# Side-chain requirements of a minibinder against a Streptomyces Rid family hydrolase

The site on this Rid family hydrolase from Streptomyces poses a problem of mixed chemistry. Its helices and loops present small and aliphatic side chains among charged ones, so a binder must cover nonpolar surface while leaving polar groups with water or a partner. All structures and binding effects described here are computed predictions, and none has been measured.

The target sequence is MSIERVRTDNPWEERIGFARAVAAGDRVLVAGTMPLVDGVLQGEGDPYVQTRAALTGALAALKPFGLGADAVLRTRLYLTHLRDVDAAGRAHRELFEATPPVATLVVVSGFVDSRVLVEVELEAFRELTERPPQT

The starting minibinder, of 63 residues, is MLELVDAIYLSKGRYLLTLRNEKGKPAFPTVRLPDLSTRTPVEVEGETVIASLNEKGEVVIEN

This is the structural model for those sequences.
């Protein structure tokens, strides 16, 4: 079983020692993703936009493995405010309604950047049909 | 003028786009492109581009 890791220019990856995504066999895990694009917060004050941005970033981490939203088995959404559940849920449904993953949505006390209203993580499956032979 | 930064396949011919305007502000619209002949307008804050698939099945836009 080979393990593949995806790194990005997010400075937190080096600072605390995590990869953007890790694939092991048919499983692909994507690290916690905040609604940042090039380090800039998207949708300040807007949990719907933040959730779309965060999920978009998390899904982008699947592209090196050739996977899209229909490969996602599990999502976890971490919110800072109970009032934001409907907005985050709407964004999630819009992206996953055709191939819904199992999902967890919970409220936490906060994130490293107090303007962040949502962080997401996901787990995906890839079918390995042409595994290289051991020669 | 909008720039296509990224396109992610969702399901059923749907794609999640990252578009960026001239000021660098991104947007994340969804578009349906079920086949190579489909041309779909995508509107972001009053600007419209046409999204389609090229012969390689990759999303492209026309301003």
């Amino acid at each position: 079983m080979s393990i593949e890791r995806v790194r990005t220019d997010n400075p937190w990856e080096e600072r605390i020692g995590f990869a953007r995504a890790v694939a092991a066999g048919d499983r692909v895990l994507v690290a916690g993703t905040m609604p940042l694009v090039d380090g800039v917060l998207q949708g300040e004050g807007d949990p719907y936009v933040q959730t779309r941005a965060a999920l978009t970033g998390a899904l982008a981490a699947l592209k090196p493995f050739g996977l899209g939203a229909d490969a996602v088995l599990r999502t976890r959404l971490y919110l800072t405010h109970l009032r934001d559940v409907d907005a985050a849920g709407r964004a999630h449904r819009e992206l996953f309604e055709a191939t819904p993953p199992v999902a967890t949505l919970v409220v936490v006390s906060g994130f490293v950047d107090s303007r962040v209203l949502v962080e997401v993580e996901l787990e995906a499956f890839r079918e390995l049909t042409e595994r290289p032979p051991q020669t | 003028m909008l720039e296509l930064v990224d396109a992610i396949y969702l399901s059923k011919g749907r794609y999640l786009l990252t578009l960026r305007n001239e000021k660098g502000k991104p947007a994340f619209p969804t578009v349906r492109l079920p086949d190579l002949s489909t041309r779909t307008p995508v509107e972001v804050e009053g600007e419209t581009v046409i999204a389609s698939l090229n012969e390689k099945g990759e999303v492209v836009i026309e301003n």

Each step modifies the working design, the best so far, and is judged against it.

## The first strand and the Phe28 loop

In step 1, the binder is altered by L10F, and its predicted grip is greatly loosened. Binder Leu10, on the first strand, rests against target Ala69 and Leu95 and shares a backbone hydrogen bond with Asp70. The variant cannot be placed reliably, perhaps because the ring is too bulky where the backbones meet.

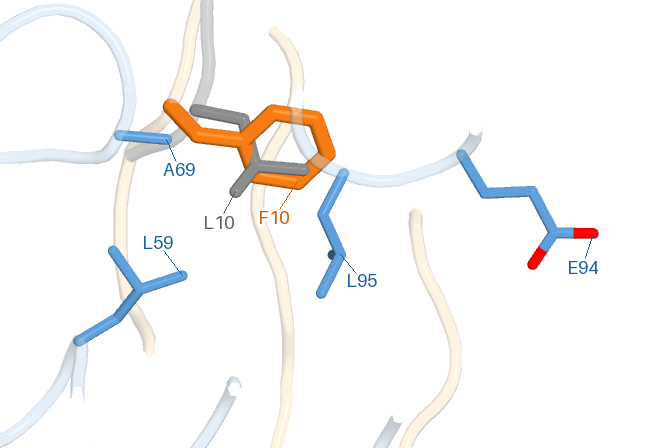
L10F beside target Leu59, Ala69, Glu94 and Leu95, with the old side chain gray, the new one orange and target residues blue. These views use one predicted model apiece and draw its polar contacts as dashes; the discussion ignores those that don't recur across predictions.

In step 2, one would expect the F28D variant to bind far more weakly. Binder Phe28 reaches from a loop to target Val37, Gln42, Ala53 and Thr56, while its backbone hydrogen-bonds to Arg52. No dependable binding mode emerges with aspartate, whose charge is probably costly to bury there.

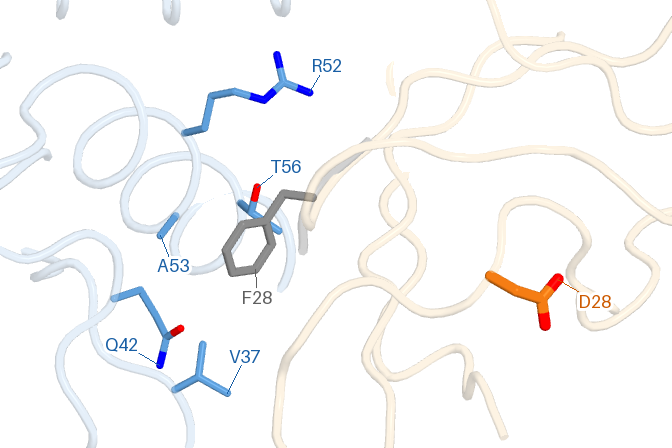
F28D laid onto the earlier design's pose, with target Val37, Gln42, Arg52, Ala53 and Thr56.

In step 3, the D6S variant's modeled grip is looser than before. Binder Asp6, on the first strand, forms a salt bridge with target Lys63. Neutral serine cannot supply that pairing, a likely cause, although the variant's placement is uncertain.

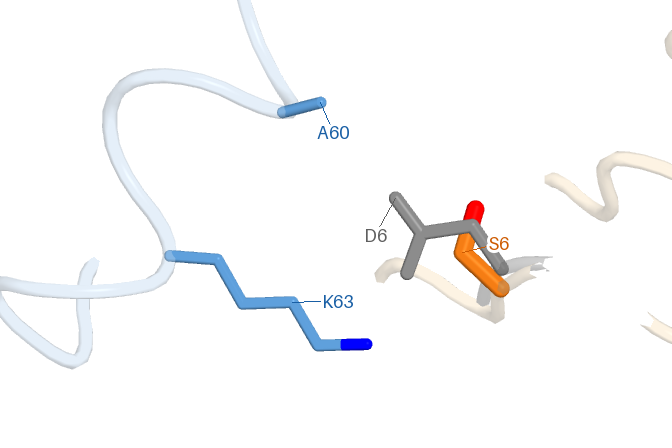
D6S beside target Ala60 and Lys63.

For the binder carrying F28L, in step 4, the predicted association is disfavored. Its geometry is unresolved, but the loss is milder than with aspartate, suggesting that leucine partly replaces the ring's nonpolar surface.

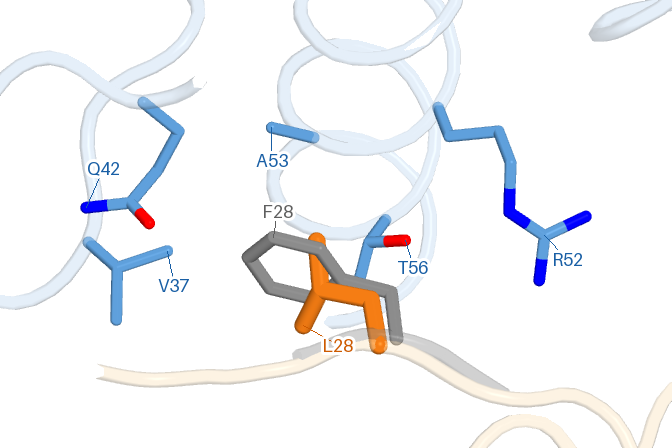
F28L among target Val37, Gln42, Arg52, Ala53 and Thr56.

Step 5 models L10F/S11T/L16H, which appears to impair binding severely. Binder Ser11 only grazes target Ala98 and Thr99, whereas second-strand Leu16 lies against target Thr56 and Leu95. The new contacts are uncertain. A polar histidine may suit that patch poorly, but L10F alone could explain the loss.

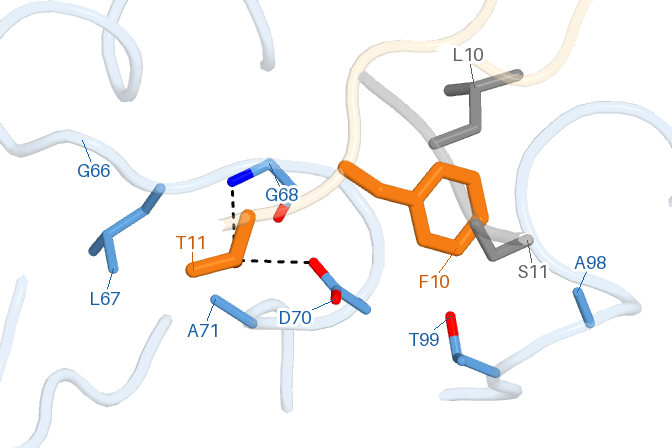
L10F and S11T near target Gly68, Asp70, Ala98 and Thr99.

In step 6, I8T/L16F/P26L alters the binder and greatly loosens its computed grip. Binder Ile8 covers target Thr56, Leu59 and Ala60 on a helix, and third-strand Pro26 meets target Val37 and Gln42. Threonine removes nonpolar surface while the other substitutions add bulk, but the variant has no trustworthy placement and their effects cannot be separated.

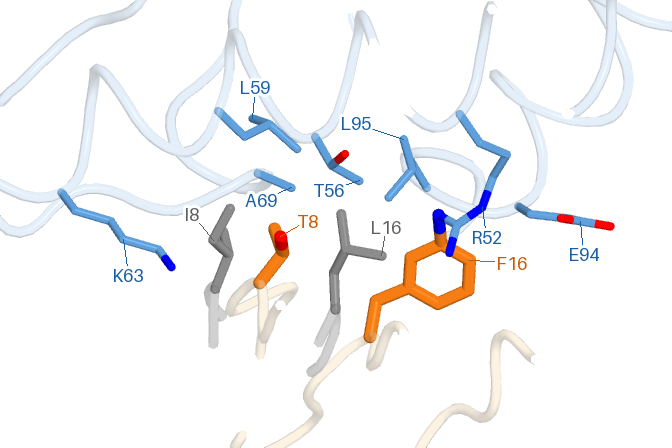
I8T and L16F near target Thr56, Leu59, Lys63 and Leu95.

The F28V variant of step 7 is expected to bind far more weakly. Its contacts are unresolved, but short, β-branched valine plausibly reaches less of the surface around target Ala53 and Thr56 than leucine or phenylalanine. The starting sequence remains the working design.

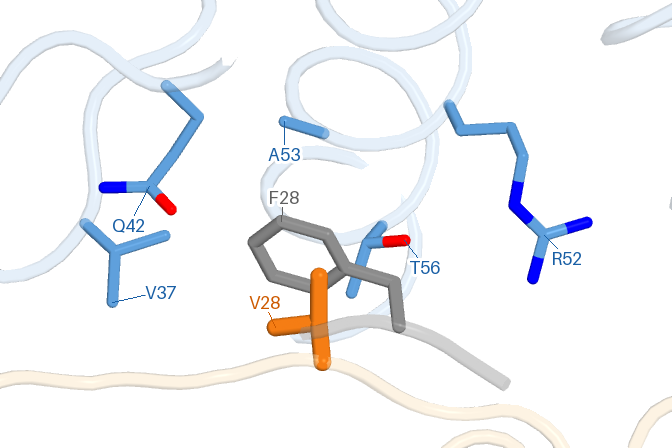
F28V among target Val37, Gln42, Arg52, Ala53 and Thr56.

## The target loops bearing Asp38 and Asp70

In step 8, the V5K/K12P/T40V variant's predicted grip is much tighter, and it becomes the working design. Binder Lys5 touches target Val37 and pairs with Asp38, where valine had no lasting contact. In a binder loop, Pro12 gives up lysine's contact with target Ala98 and only brushes Asp70. Position 40, on the fifth strand, engages the target in neither form.

Binder Tyr9 now lies against target Gly68 and Asp70 and hydrogen-bonds to the latter, while binder Leu10 and Phe28 lose target Leu95 and Gln42, respectively. Proline may stiffen the loop and reseat the first strand, although no substitution is isolated here.

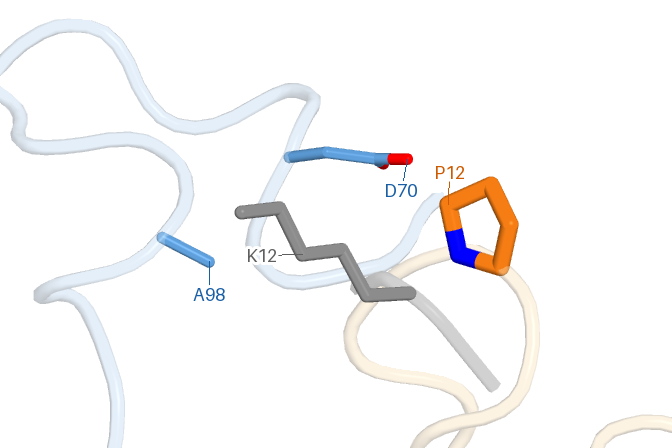
K12P beside target Asp70 and Ala98.

With Y9R, in step 9, the computed association is strongly disfavored. Binder Arg9 forms a salt bridge with target Asp70 and a backbone hydrogen bond with Ala69, but the ring's packing against Gly68 and Asp70 disappears. Binder Leu10 regains target Leu95 while losing a backbone bond to Ala69, and binder Ser11 leaves Asp70. A flat ring apparently suits this loop better than a complementary charge.

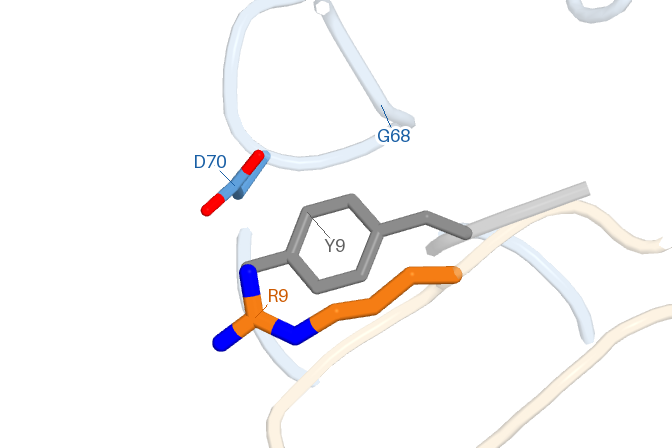
Y9R beside target Gly68 and Asp70.

What is modeled in step 10 is K5L/Y9R/R20T, and it appears to impair binding greatly. The changes around binder Arg9 recur, and neither Leu5 nor second-strand Thr20 keeps its predecessor's salt bridge to target Asp38. Because Y9R is so damaging alone, the cost of losing those bridges is unclear.

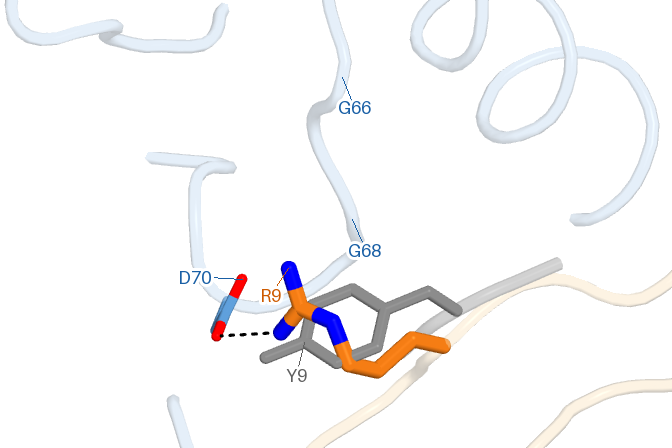
Y9R near target Gly66, Gly68 and Asp70.

## The Val37 and Gln42 patch and the neighboring target helices

In step 11, the binder is altered by P26V, and its predicted grip is tightened. Binder Val26 keeps proline's contact with target Gln42 but not Val37, and binder Phe28 regains Gln42. Valine favors β-structure and restores a backbone NH, which may settle the third strand and the nearby ring. P26V joins the working design.

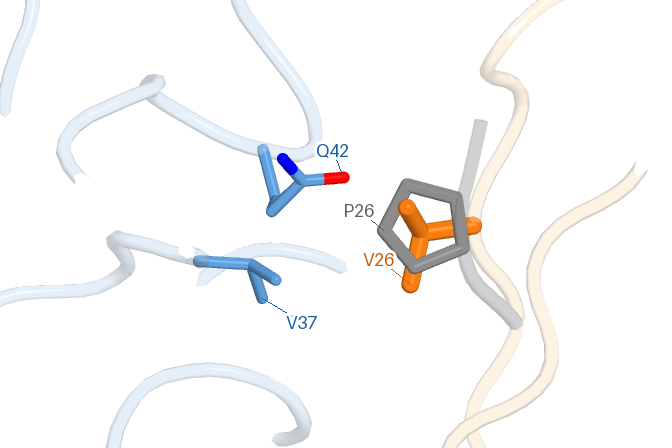
P26V beside target Val37 and Gln42.

In step 12, one would expect V26L/F28Y/N63Q to bind more weakly. Binder Leu26 reaches target Val37 as well as Gln42. Binder Tyr28 leaves Val37, hydrogen-bonds to Gln42 and leans on Arg52, while terminal residue 63 stays unengaged. Binder Arg14 gains target Ala98, but both salt bridges to Asp38 are lost, suggesting that accommodating the hydroxyl shifts the binder.

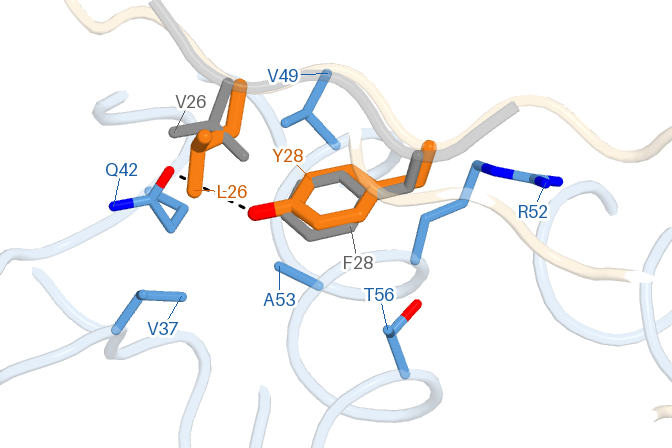
V26L and F28Y near target Val37, Gln42, Arg52, Ala53 and Thr56.

In step 13, the A7Q/I8F/L10N variant's modeled grip is far looser. Binder Gln7 retains alanine's backbone hydrogen bond to target Lys63, and Phe8 exchanges target Ala60 for Lys63. Binder Asn10 abandons the backbone pairing with target Ala69 and Asp70 and bonds to the Glu94 backbone, which binder Arg14 leaves for a salt bridge with Glu97. Binder Tyr9 and Leu16 lose target Gly68 and Thr56, respectively. Added bulk and polarity seem together to unseat the strand.

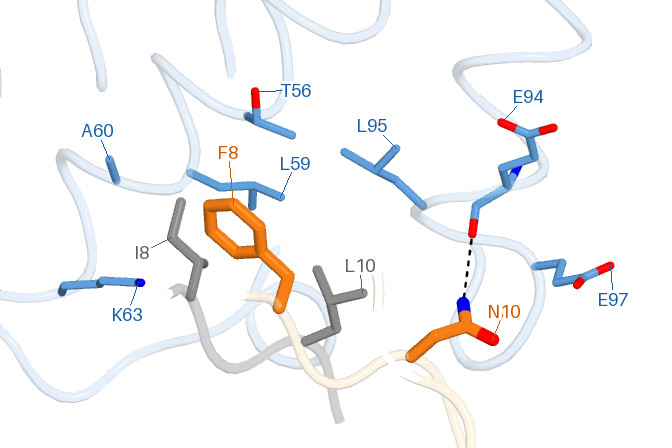
I8F and L10N near target Thr56, Leu59, Lys63, Glu94 and Leu95.

For P12K/N21S/V26F, in step 14, the predicted association is strongly disfavored. Binder Lys12 returns to target Ala98, Phe26 spans target Val37 and Gln42, and position 21 remains out of contact. Binder Tyr9 loses its packing, and Arg20 its bridge to target Asp38. This fits a role for Pro12 in positioning Tyr9, although the other substitutions may contribute.

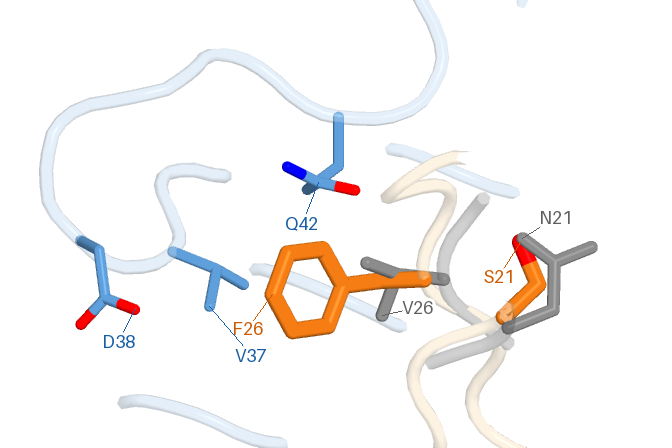
N21S and V26F near target Val37, Asp38 and Gln42.

## The binder's loops and the interface rim

Step 15 models E22D, which appears to leave binding essentially unaffected. Neither acid at this binder loop position holds a target contact, and the charge is conserved. The working design keeps Glu22.

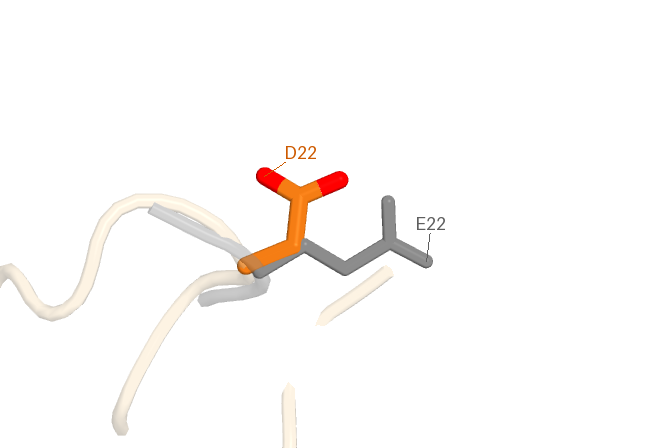
E22D, with no target residue close enough to draw.

In step 16, G13D/L16F/F28Y alters the binder and greatly loosens its computed grip. No reliable arrangement emerges. Binder Gly13 has no lasting target contact but may permit a turn that aspartate strains, while Phe16 could crowd target Thr56 and Leu95, and Tyr28 adds polarity near Val37. None can be singled out.

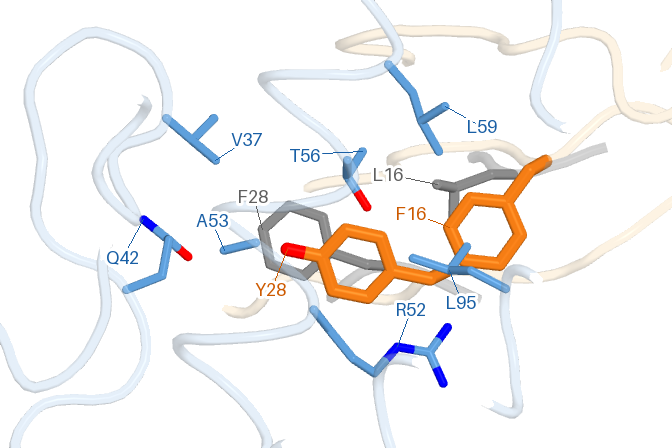
L16F and F28Y near target Val37, Gln42, Thr56 and Leu95.

The F28Y/E47D/N63Q variant of step 17 is expected to bind far more weakly. Binder Tyr28 again leaves target Val37 and hydrogen-bonds to Gln42, binder Arg14 gains target Ala98, and both Asp38 bridges vanish. Binder positions 47, on the sixth strand, and 63 stay unengaged, making tyrosine the likeliest cause. The contacts do not clearly explain why the loss exceeds that of step 12.

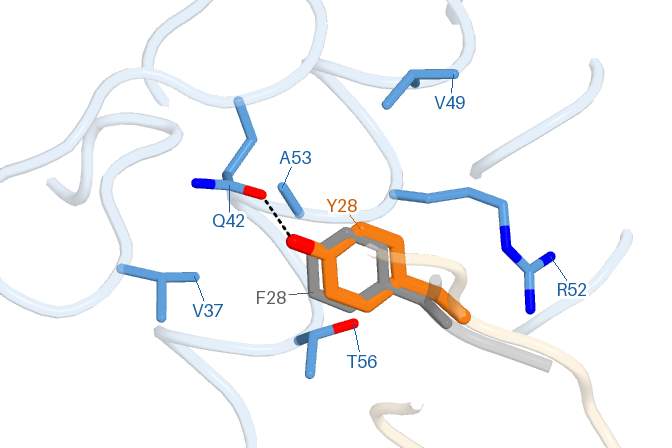
F28Y among target Val37, Gln42, Val49, Arg52, Ala53 and Thr56.

In step 18, the P34D variant's predicted grip is about as tight as before. Neither residue in this binder loop engages the target, so the added charge probably stays solvated. The substitution is not retained.

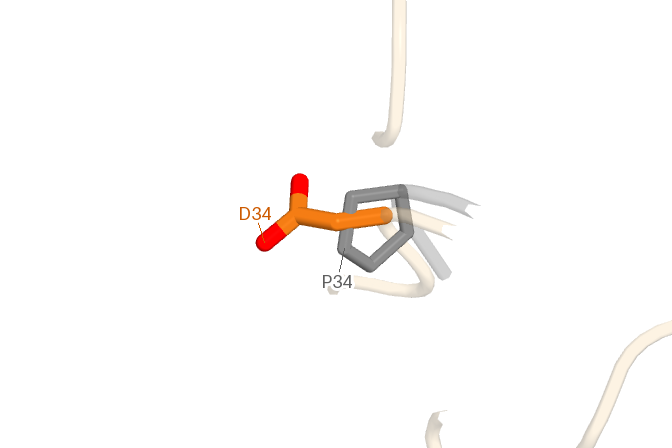
P34D, with no target residue near enough to show.

For the binder carrying K5V, in step 19, the computed association is on par with the working design. The lysine's salt bridge to target Asp38 disappears, while binder Phe28 gains packing against target Arg52. That bridge thus seems dispensable here, and may not have driven the gain in step 8. Lys5 stays.

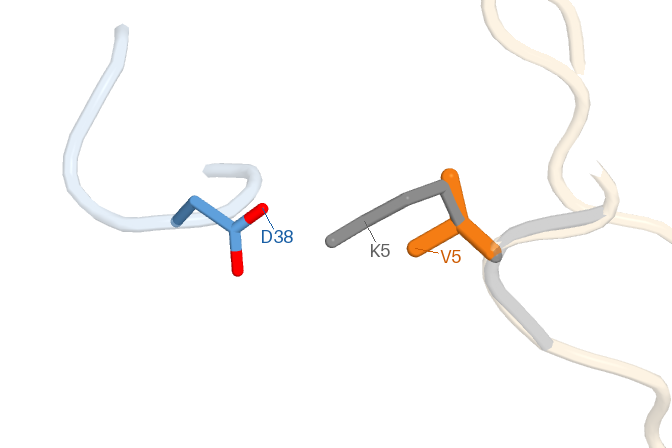
K5V beside target Asp38.

## The interface as a whole

The best design carries V5K/K12P/P26V/T40V. It is predicted to bind far better than the starting design, and its interface is modeled with confidence.

Its sequence is MLELKDAIYLSPGRYLLTLRNEKGKVAFPTVRLPDLSTRVPVEVEGETVIASLNEKGEVVIEN

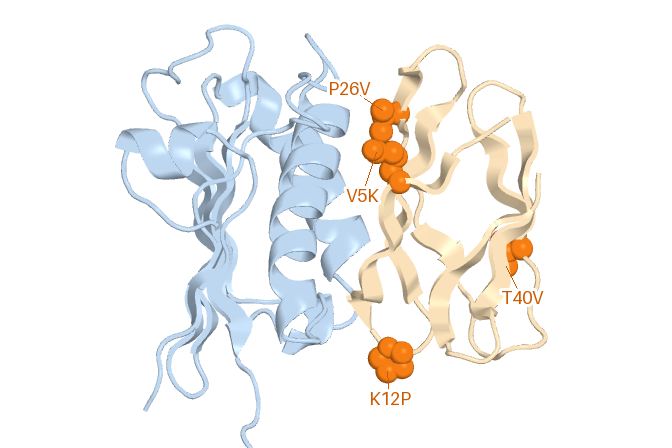
The final complex, with the target pale blue, the binder pale orange and side chains that differ from the start as orange spheres.

The predictions favor a binder whose first strand pairs with the backbone of target Ala69 and Asp70, with aliphatic Ile8, Leu10 and Leu16 against the helices. Bulkier or more polar replacements fare poorly, though only L10F is examined alone. Two binder rings also appear to carry the interface: Phe28 over target Val37, Gln42, Ala53 and Thr56, and Tyr9 against target Gly68 and Asp70.

Around this core, the predictions favor an acid at binder position 6 facing target Lys63, valine at 26 and, less certainly, proline at 12. Positions 5, 22 and 34 tolerate the single substitutions tried. The changes to avoid are smaller or charged side chains at 28, probably tyrosine there too, and arginine at 9, whose new salt bridge does not appear to repay the lost packing.